Client: The target is a cyclic nucleotide-binding domain-containing protein from Roseobacteraceae, with this sequence: MEGLERIVGAHALFAGFGDEFLELVSGCASNVRFRAGEYLCREGDPADQIFMVRDGHVAQEIGAPGQGRMTFLTIGPNSVIGLAWLVPPYRWTYDARAQDDVRAISLDATCLRGKCDRDPALGYEVMKRFMPAIVKRLHDTRLQLLDVYGARS

The starting minibinder is: MKRRERRREEKLEKLKKIMKEQDELVEEIMKKFDKIEDDGDDAEQFVEFVEEMVERLLEMLEKLWKEMVRVLEEIKKDKKEEEEEREEEE

Computed backbone of the complex, before any changes:
């Protein structure tokens, strides 16, 4: 699978991954595309997919009672959507909507979890890649929250 | 006016405290993760530990997410009150 492995390995999440591990992860991967306005996921849905954004921008939206959907973060190339697959209850906690034409790699979460369970060395290496991604998301969310508070001053 | 300003300052201070507590926890988690990587003897035990750490990080993220919803609701409420005040002046 020369083309797909190359694309997975080019994404920042798996950059520098060894060839054998890249092959295993790429076996769970598919190229996907979303047009502007299409949803990658809905809050509450099972987190069955992880999206590695290659091109385009995805809005993370949250609903407020009595209000429409609000965008609080925008996710661009080399970033990841779908961290909820990592812990129970494995459900999306936000809506993800394409702001423009989005190209991404979709990883099947059941496929990936199964491979990590059977190969703890793979599981460890995959988790090593997701932990910094979560920390970055935490920092980006804090910056957005501080920015919102500053705009209110 | 001083009442709104004081409330805003109190909310911002509370948020900074939450962020500081999260920074300390994140640093603790990442140090533990780095230590386990150095000691890498039992991959299955490492996976279980890392899953626990990921869960803690995601809980922190959810807490910030809920705070964001609350703040956006407050901004919307403030804008509605300003609109009503302007209409009354007409």
């Amino acid at each position: 699978m020369e083309g797909l492995e190359r694309i997975v390995g080019a994404h920042a999440l798996f950059a520098g991954f060894g060839d054998e591990f890249l092959e295993l992860v790429s076996g769970c991967a598919s190229n996907v595309r979303f047009r502007a306005g299409e949803y990658l996921c809905r809050e509450g849905d099972p987190a069955d997919q992880i999206f590695m954004v290659r091109d385009g921008h995805v809005a993370q939206e949250i609903g407020a009672p009595g209000q429409g959907r609000m965008t609080f973060l925008t996710i661009g190339p080399n970033s990841v959507i779908g961290l909820a697959w990592l812990v129970p209850p494995y459900r999306w906690t936000y809506d993800a909507r394409a702001q423009d034409d989005v190209r991404a790699i979709s990883l099947d979460a059941t496929c990936l979890r199964g491979k990590c369970d059977r190969d703890p060395a793979l599981g460890y290496e995959v988790m090593k890649r997701f932990m910094p991604a979560i920390v970055k998301r935490l920092h980006d969310t804090r910056l957005q929250l501080l920015d919102v508070y500053g705009a209110r001053s | 006016m001083k009442r709104r300003e004081r409330r805003r300052e109190e909310k911002l201070e509370k948020l900074k405290k939450i962020m500081k507590e999260q920074d300390e926890l994140v640093e603790e988690i990442m140090k533990k993760f780095d230590k386990i990587e150095d000691d890498g003897d039992d991959a299955e035990q490492f996976v279980e530990f890392v899953e626990e750490m990921v869960e803690r990080l995601l809980e922190m993220l959810e807490k910030l997410w809920k705070e964001m919803v609350r703040v956006l609701e407050e901004i919307k409420k403030d804008k509605k009150e300003e609109e009503e005040e302007r209409e009354e002046e007409e």

Consultant: All structures and binding outcomes here are computed predictions, not experimental measurements.

Client: Is L64F predicted to be favourable for binding?

Consultant: No, strongly unfavourable. Leu64, in the binder's second helix, sits against the target's helical Leu138, Thr141, Arg142 and Leu145. With phenylalanine, no reliable complex emerges, perhaps because a rigid ring cannot fit that space.

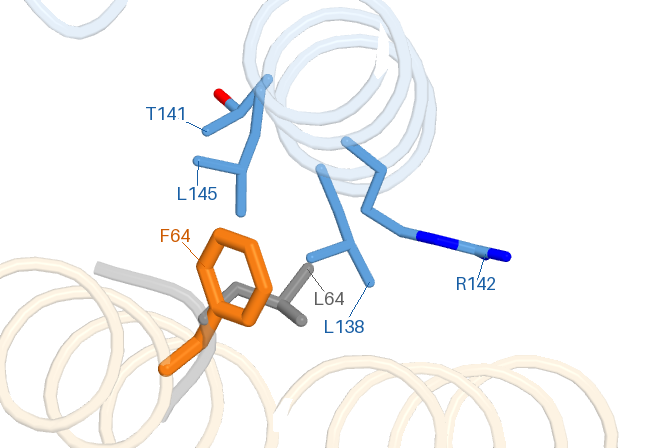
L64F beside the target's Leu138, Thr141, Arg142 and Leu145, with the old side chain gray, the new one orange and target residues blue. In every panel, a dashed line is a polar contact in that particular model; the description keeps to bonds found in a majority of the models.

Client: Would F33Y be expected to mature affinity?

Consultant: No, it erodes predicted affinity. Phe33, in the binder's first helix, lies against the target's Tyr124, Lys128 and Met131. Tyrosine leaves the binding mode uncertain, and its hydroxyl may be unwelcome in this largely nonpolar contact.

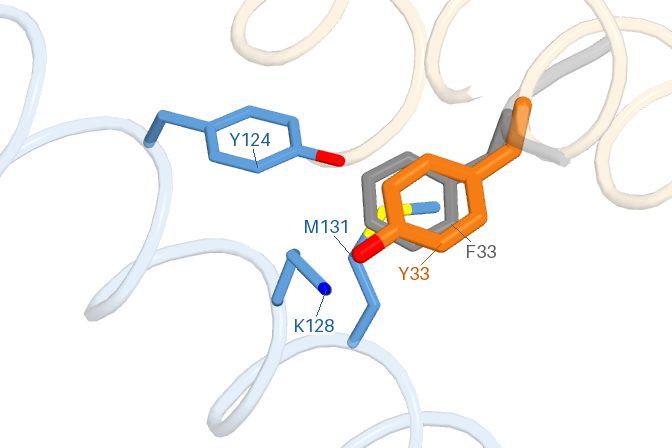
F33Y with the target's Tyr124, Lys128 and Met131.

Client: Will the target be bound less tightly after V71Y?

Consultant: No, more tightly in the prediction, so this variant becomes the parent, the design that substitutions are made on. Val71, in the binder's second helix, touches only the target's Tyr149. Tyrosine also reaches Met70, Val148 and Arg152, so its ring probably covers surface that valine leaves open.

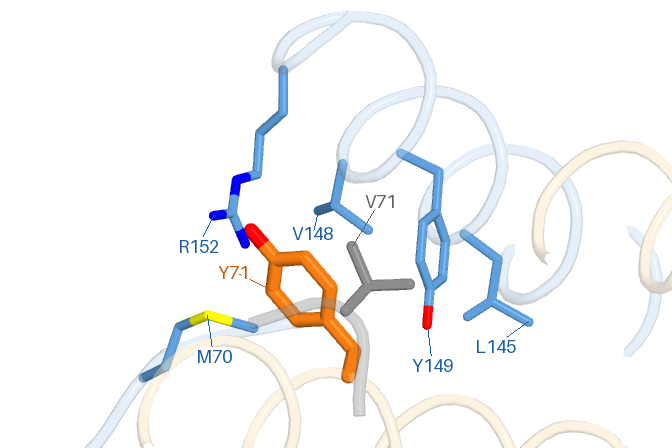
V71Y with the target's Met70, Val148, Tyr149 and Arg152.

Client: Does M30A/M68W leave binding better or worse than the parent's?

Consultant: Much worse, by prediction. The binder's Met30, in the first helix, only grazes the target's Met131 and Val135, while Met68, in the second, nestles among Ile62, Phe72, Gln144 and Leu145. The variant has no dependable placement. Tryptophan could crowd that site, or alanine could remove support, but their effects cannot be separated.

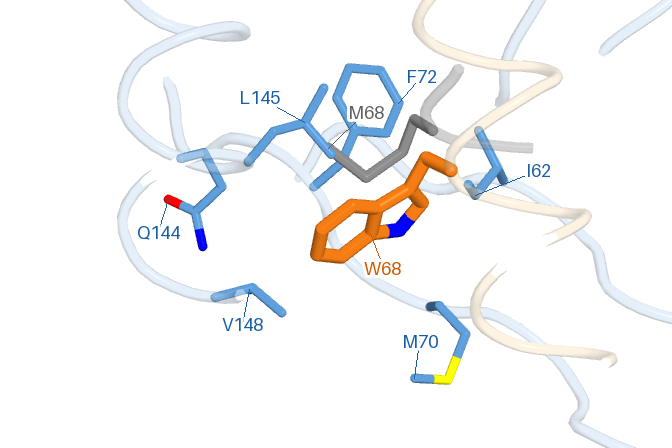
M68W with the target's Ile62, Met70, Phe72, Gln144, Leu145 and Val148.

Client: What is the expected affinity change for M19T?

Consultant: A decrease. From the binder's first helix, Met19 spans the target's Arg142, Leu145 and Leu146. Threonine keeps only Arg142. Other contacts shift both ways, but losing methionine's reach to the leucines is a likely cause.

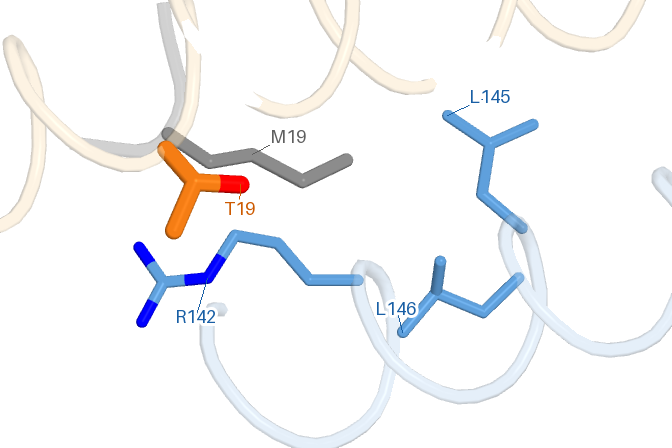
M19T with the target's Arg142, Leu145 and Leu146.

Client: Judge the W65Q variant: does binding drop?

Consultant: Yes, predicted binding drops. Trp65, in the binder's second helix, rests on the target's Ile62, Phe72, Thr93 and Tyr94 and hydrogen-bonds to the Thr93 backbone. Glutamine retains only Phe72, suggesting that this patch of strands and loop needs a broad ring.

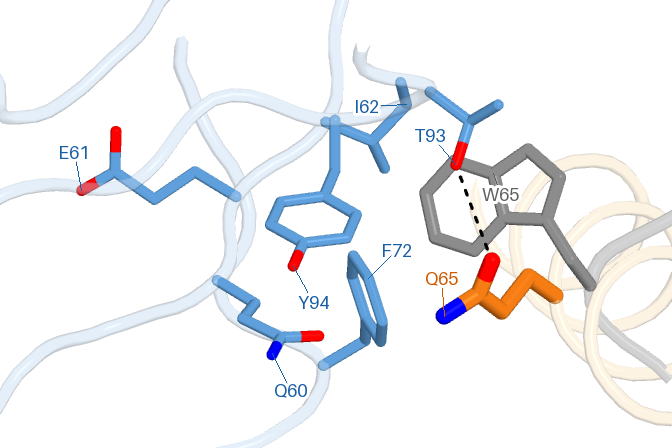
W65Q with the target's Ile62, Phe72, Thr93 and Tyr94.

Client: Is Y71M a favourable substitution?

Consultant: No, it is predicted to be unfavourable, and the parent keeps Tyr71. Methionine still meets the target's Val148 and Tyr149 but gives up Met70 and Arg152. Like valine, it seems to cover this surface less well than tyrosine.

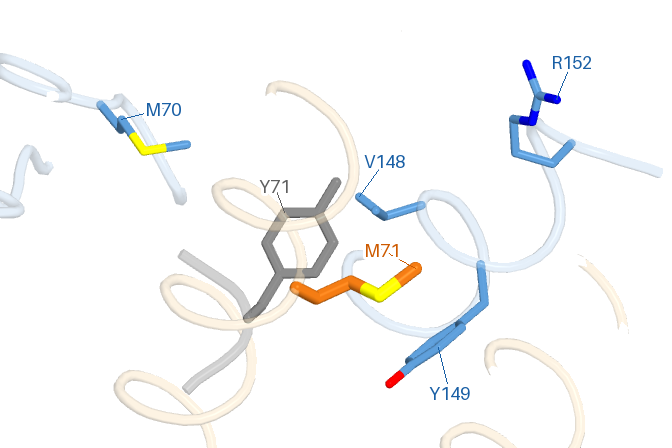
Y71M with the target's Met70, Val148, Tyr149 and Arg152.

Client: Would D23I count as affinity-maturing?

Consultant: No, modelled affinity falls sharply. Asp23, in the binder's first helix, forms a salt bridge with the target's Arg142. Isoleucine cannot pair with that charge, which may be why the variant finds no convincing position on the target.

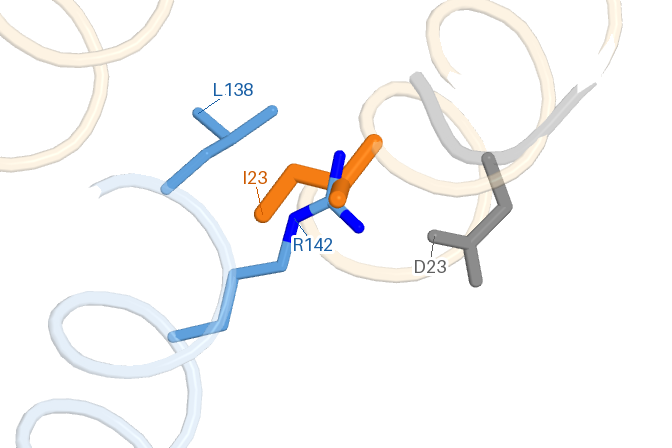
D23I laid onto the parent's pose, with the target's Leu138 and Arg142.

Client: Is the target held less tightly after E44L?

Consultant: No, about equally tightly in the model, so the parent stays. Glu44, early in the binder's second helix, touches the target's Pro120, whereas leucine makes no lasting contact. That contact apparently contributes little.

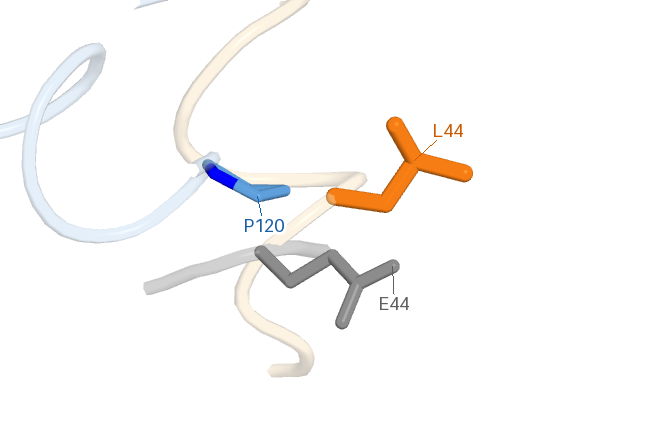
E44L with the target's Pro120.

Client: Tell me how the F33M variant compares with the parent at binding the target.

Consultant: It is computed to bind better, and becomes the new parent. Methionine touches the target's Lys128 and Met131, just as Phe33 does by this stage, and the binder's Ile36 gains contact with Tyr124. The direct contacts don't explain the gain, though a flexible nonpolar chain may settle here more easily than either aromatic ring.

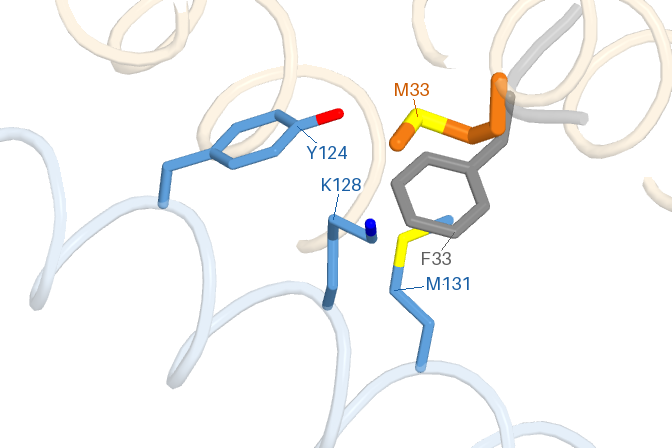
F33M with the target's Tyr124, Lys128 and Met131.

Client: What affinity change is expected for E55Q/L58M?

Consultant: An increase, and both substitutions are carried forward. In the binder's second helix, Glu55 only brushes the target's Val87, while glutamine rests against it. Met58 keeps leucine's contacts with the target's Leu86, Val87 and Ile134 and adds Leu83. Removing a charge and extending a side chain could each suit this hydrophobic patch, but neither is tested alone.

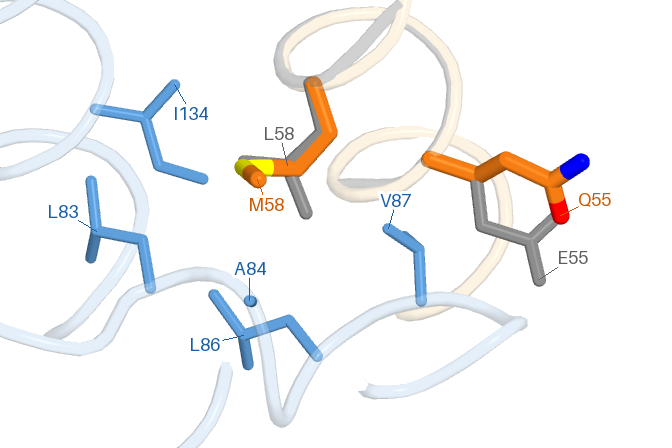
E55Q/L58M with the target's Leu83, Leu86, Val87 and Ile134.

Client: Does binding drop with L72M?

Consultant: No, it is predicted to hold steady, and the parent keeps leucine. Late in the binder's second helix, either side chain meets the target's Ile62 and Met70, so methionine's extra length seems to add nothing.

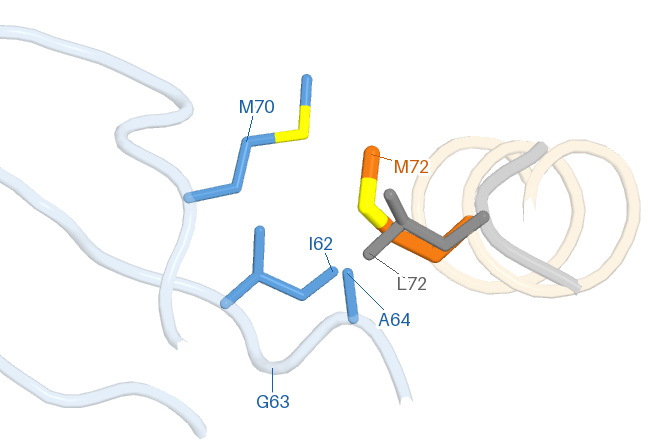
L72M with the target's Ile62 and Met70.

Client: Is Q22E favourable for binding?

Consultant: No, markedly unfavourable in the prediction. Gln22, in the binder's first helix, hydrogen-bonds to the target's Arg142, and glutamate turns that into a salt bridge. However, the binder's Trp65 loses Ile62 and its Thr93 backbone bond on the target, and engages Thr141 instead. Another acid beside the binder's Asp23 may disturb the fit, though the local contacts alone don't account for the loss.

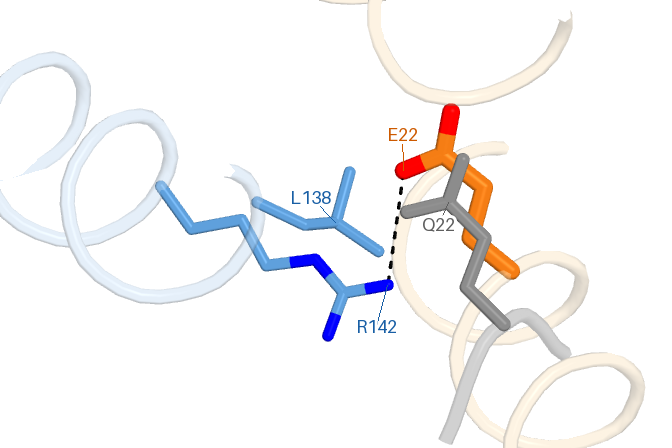
Q22E with the target's Leu138 and Arg142.

Client: Would W65Q mature affinity in the present parent?

Consultant: No, it again lowers predicted affinity. The binder's Trp65 now touches the target's Gln60 as well as Ile62, Phe72, Thr93 and Tyr94. Glutamine keeps only Phe72 and loses the backbone hydrogen bond, reinforcing the case for the large ring.

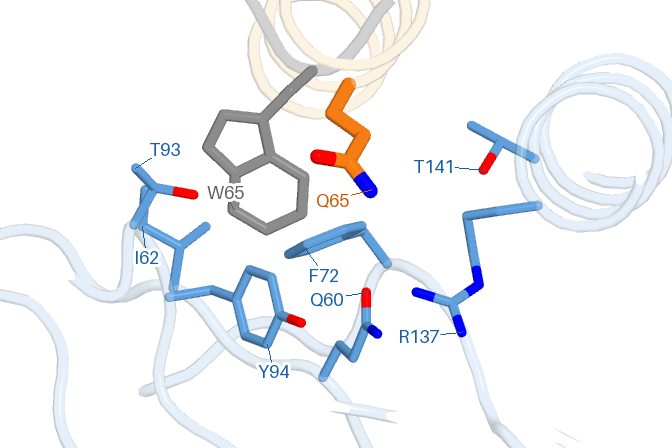
W65Q with the target's Gln60, Ile62, Phe72, Thr93 and Tyr94.

Client: Will E62F loosen the hold on the target?

Consultant: No, modelled binding is about equal, so it is not kept. Glu62, in the binder's second helix, has no consistent partner on the target. Phenylalanine reaches Val87, but that added contact brings no evident benefit.

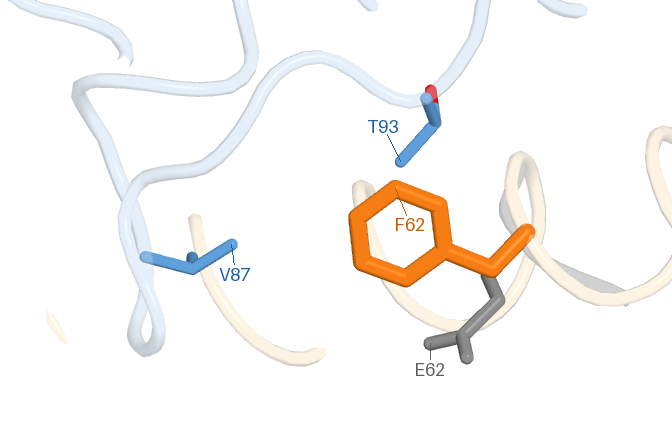
E62F with the target's Val87 and Thr93.

Client: Which design is best overall?

Consultant: The one carrying F33M/E55Q/L58M/V71Y. It is predicted to bind far better than the start, with a confidently modelled interface. Its sequence is: MKRRERRREEKLEKLKKIMKEQDELVEEIMKKMDKIEDDGDDAEQFVEFVEEMVQRLMEMLEKLWKEMVRYLEEIKKDKKEEEEEREEEE

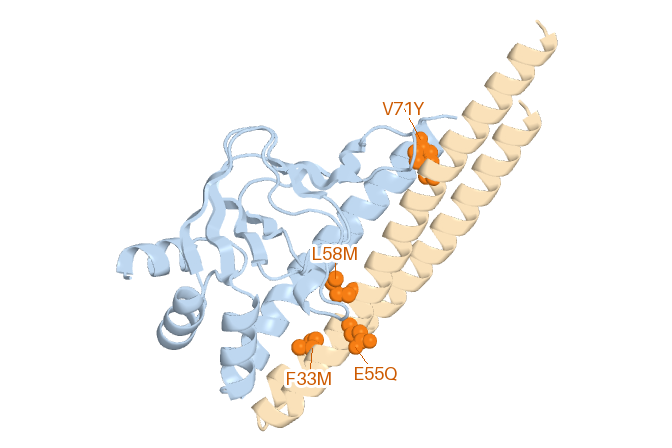
The final complex, with the target pale blue, the binder pale orange and side chains that differ from the start as orange spheres.

Client: What does this target want from a binder?

Consultant: The predictions favour a largely nonpolar face across both helices, with size matched to each site. On the binder, that means Leu64 against the target's helix from Leu138 to Leu145, and a long Met19 reaching Leu145 and Leu146. Broad rings suit binder position 65, where tryptophan covers the target's strands and bonds to the Thr93 backbone, and position 71, where tyrosine covers Val148 and Tyr149. Flexible methionine is preferred at binder position 33, and Gln55 with Met58 is favoured as a pair near the target's Val87. The target's Arg142 is best met by an acidic Asp23 beside a neutral Gln22.

In the binder, the predictions argue against phenylalanine at 64, tyrosine at 33, smaller side chains at 19, 65 or 71, and M30A/M68W together. The hydrophobic substitutions at 44, 62 and 72 make little difference. Around the target's Arg142, the predictions discourage both removing the acid at binder position 23 and adding another at 22.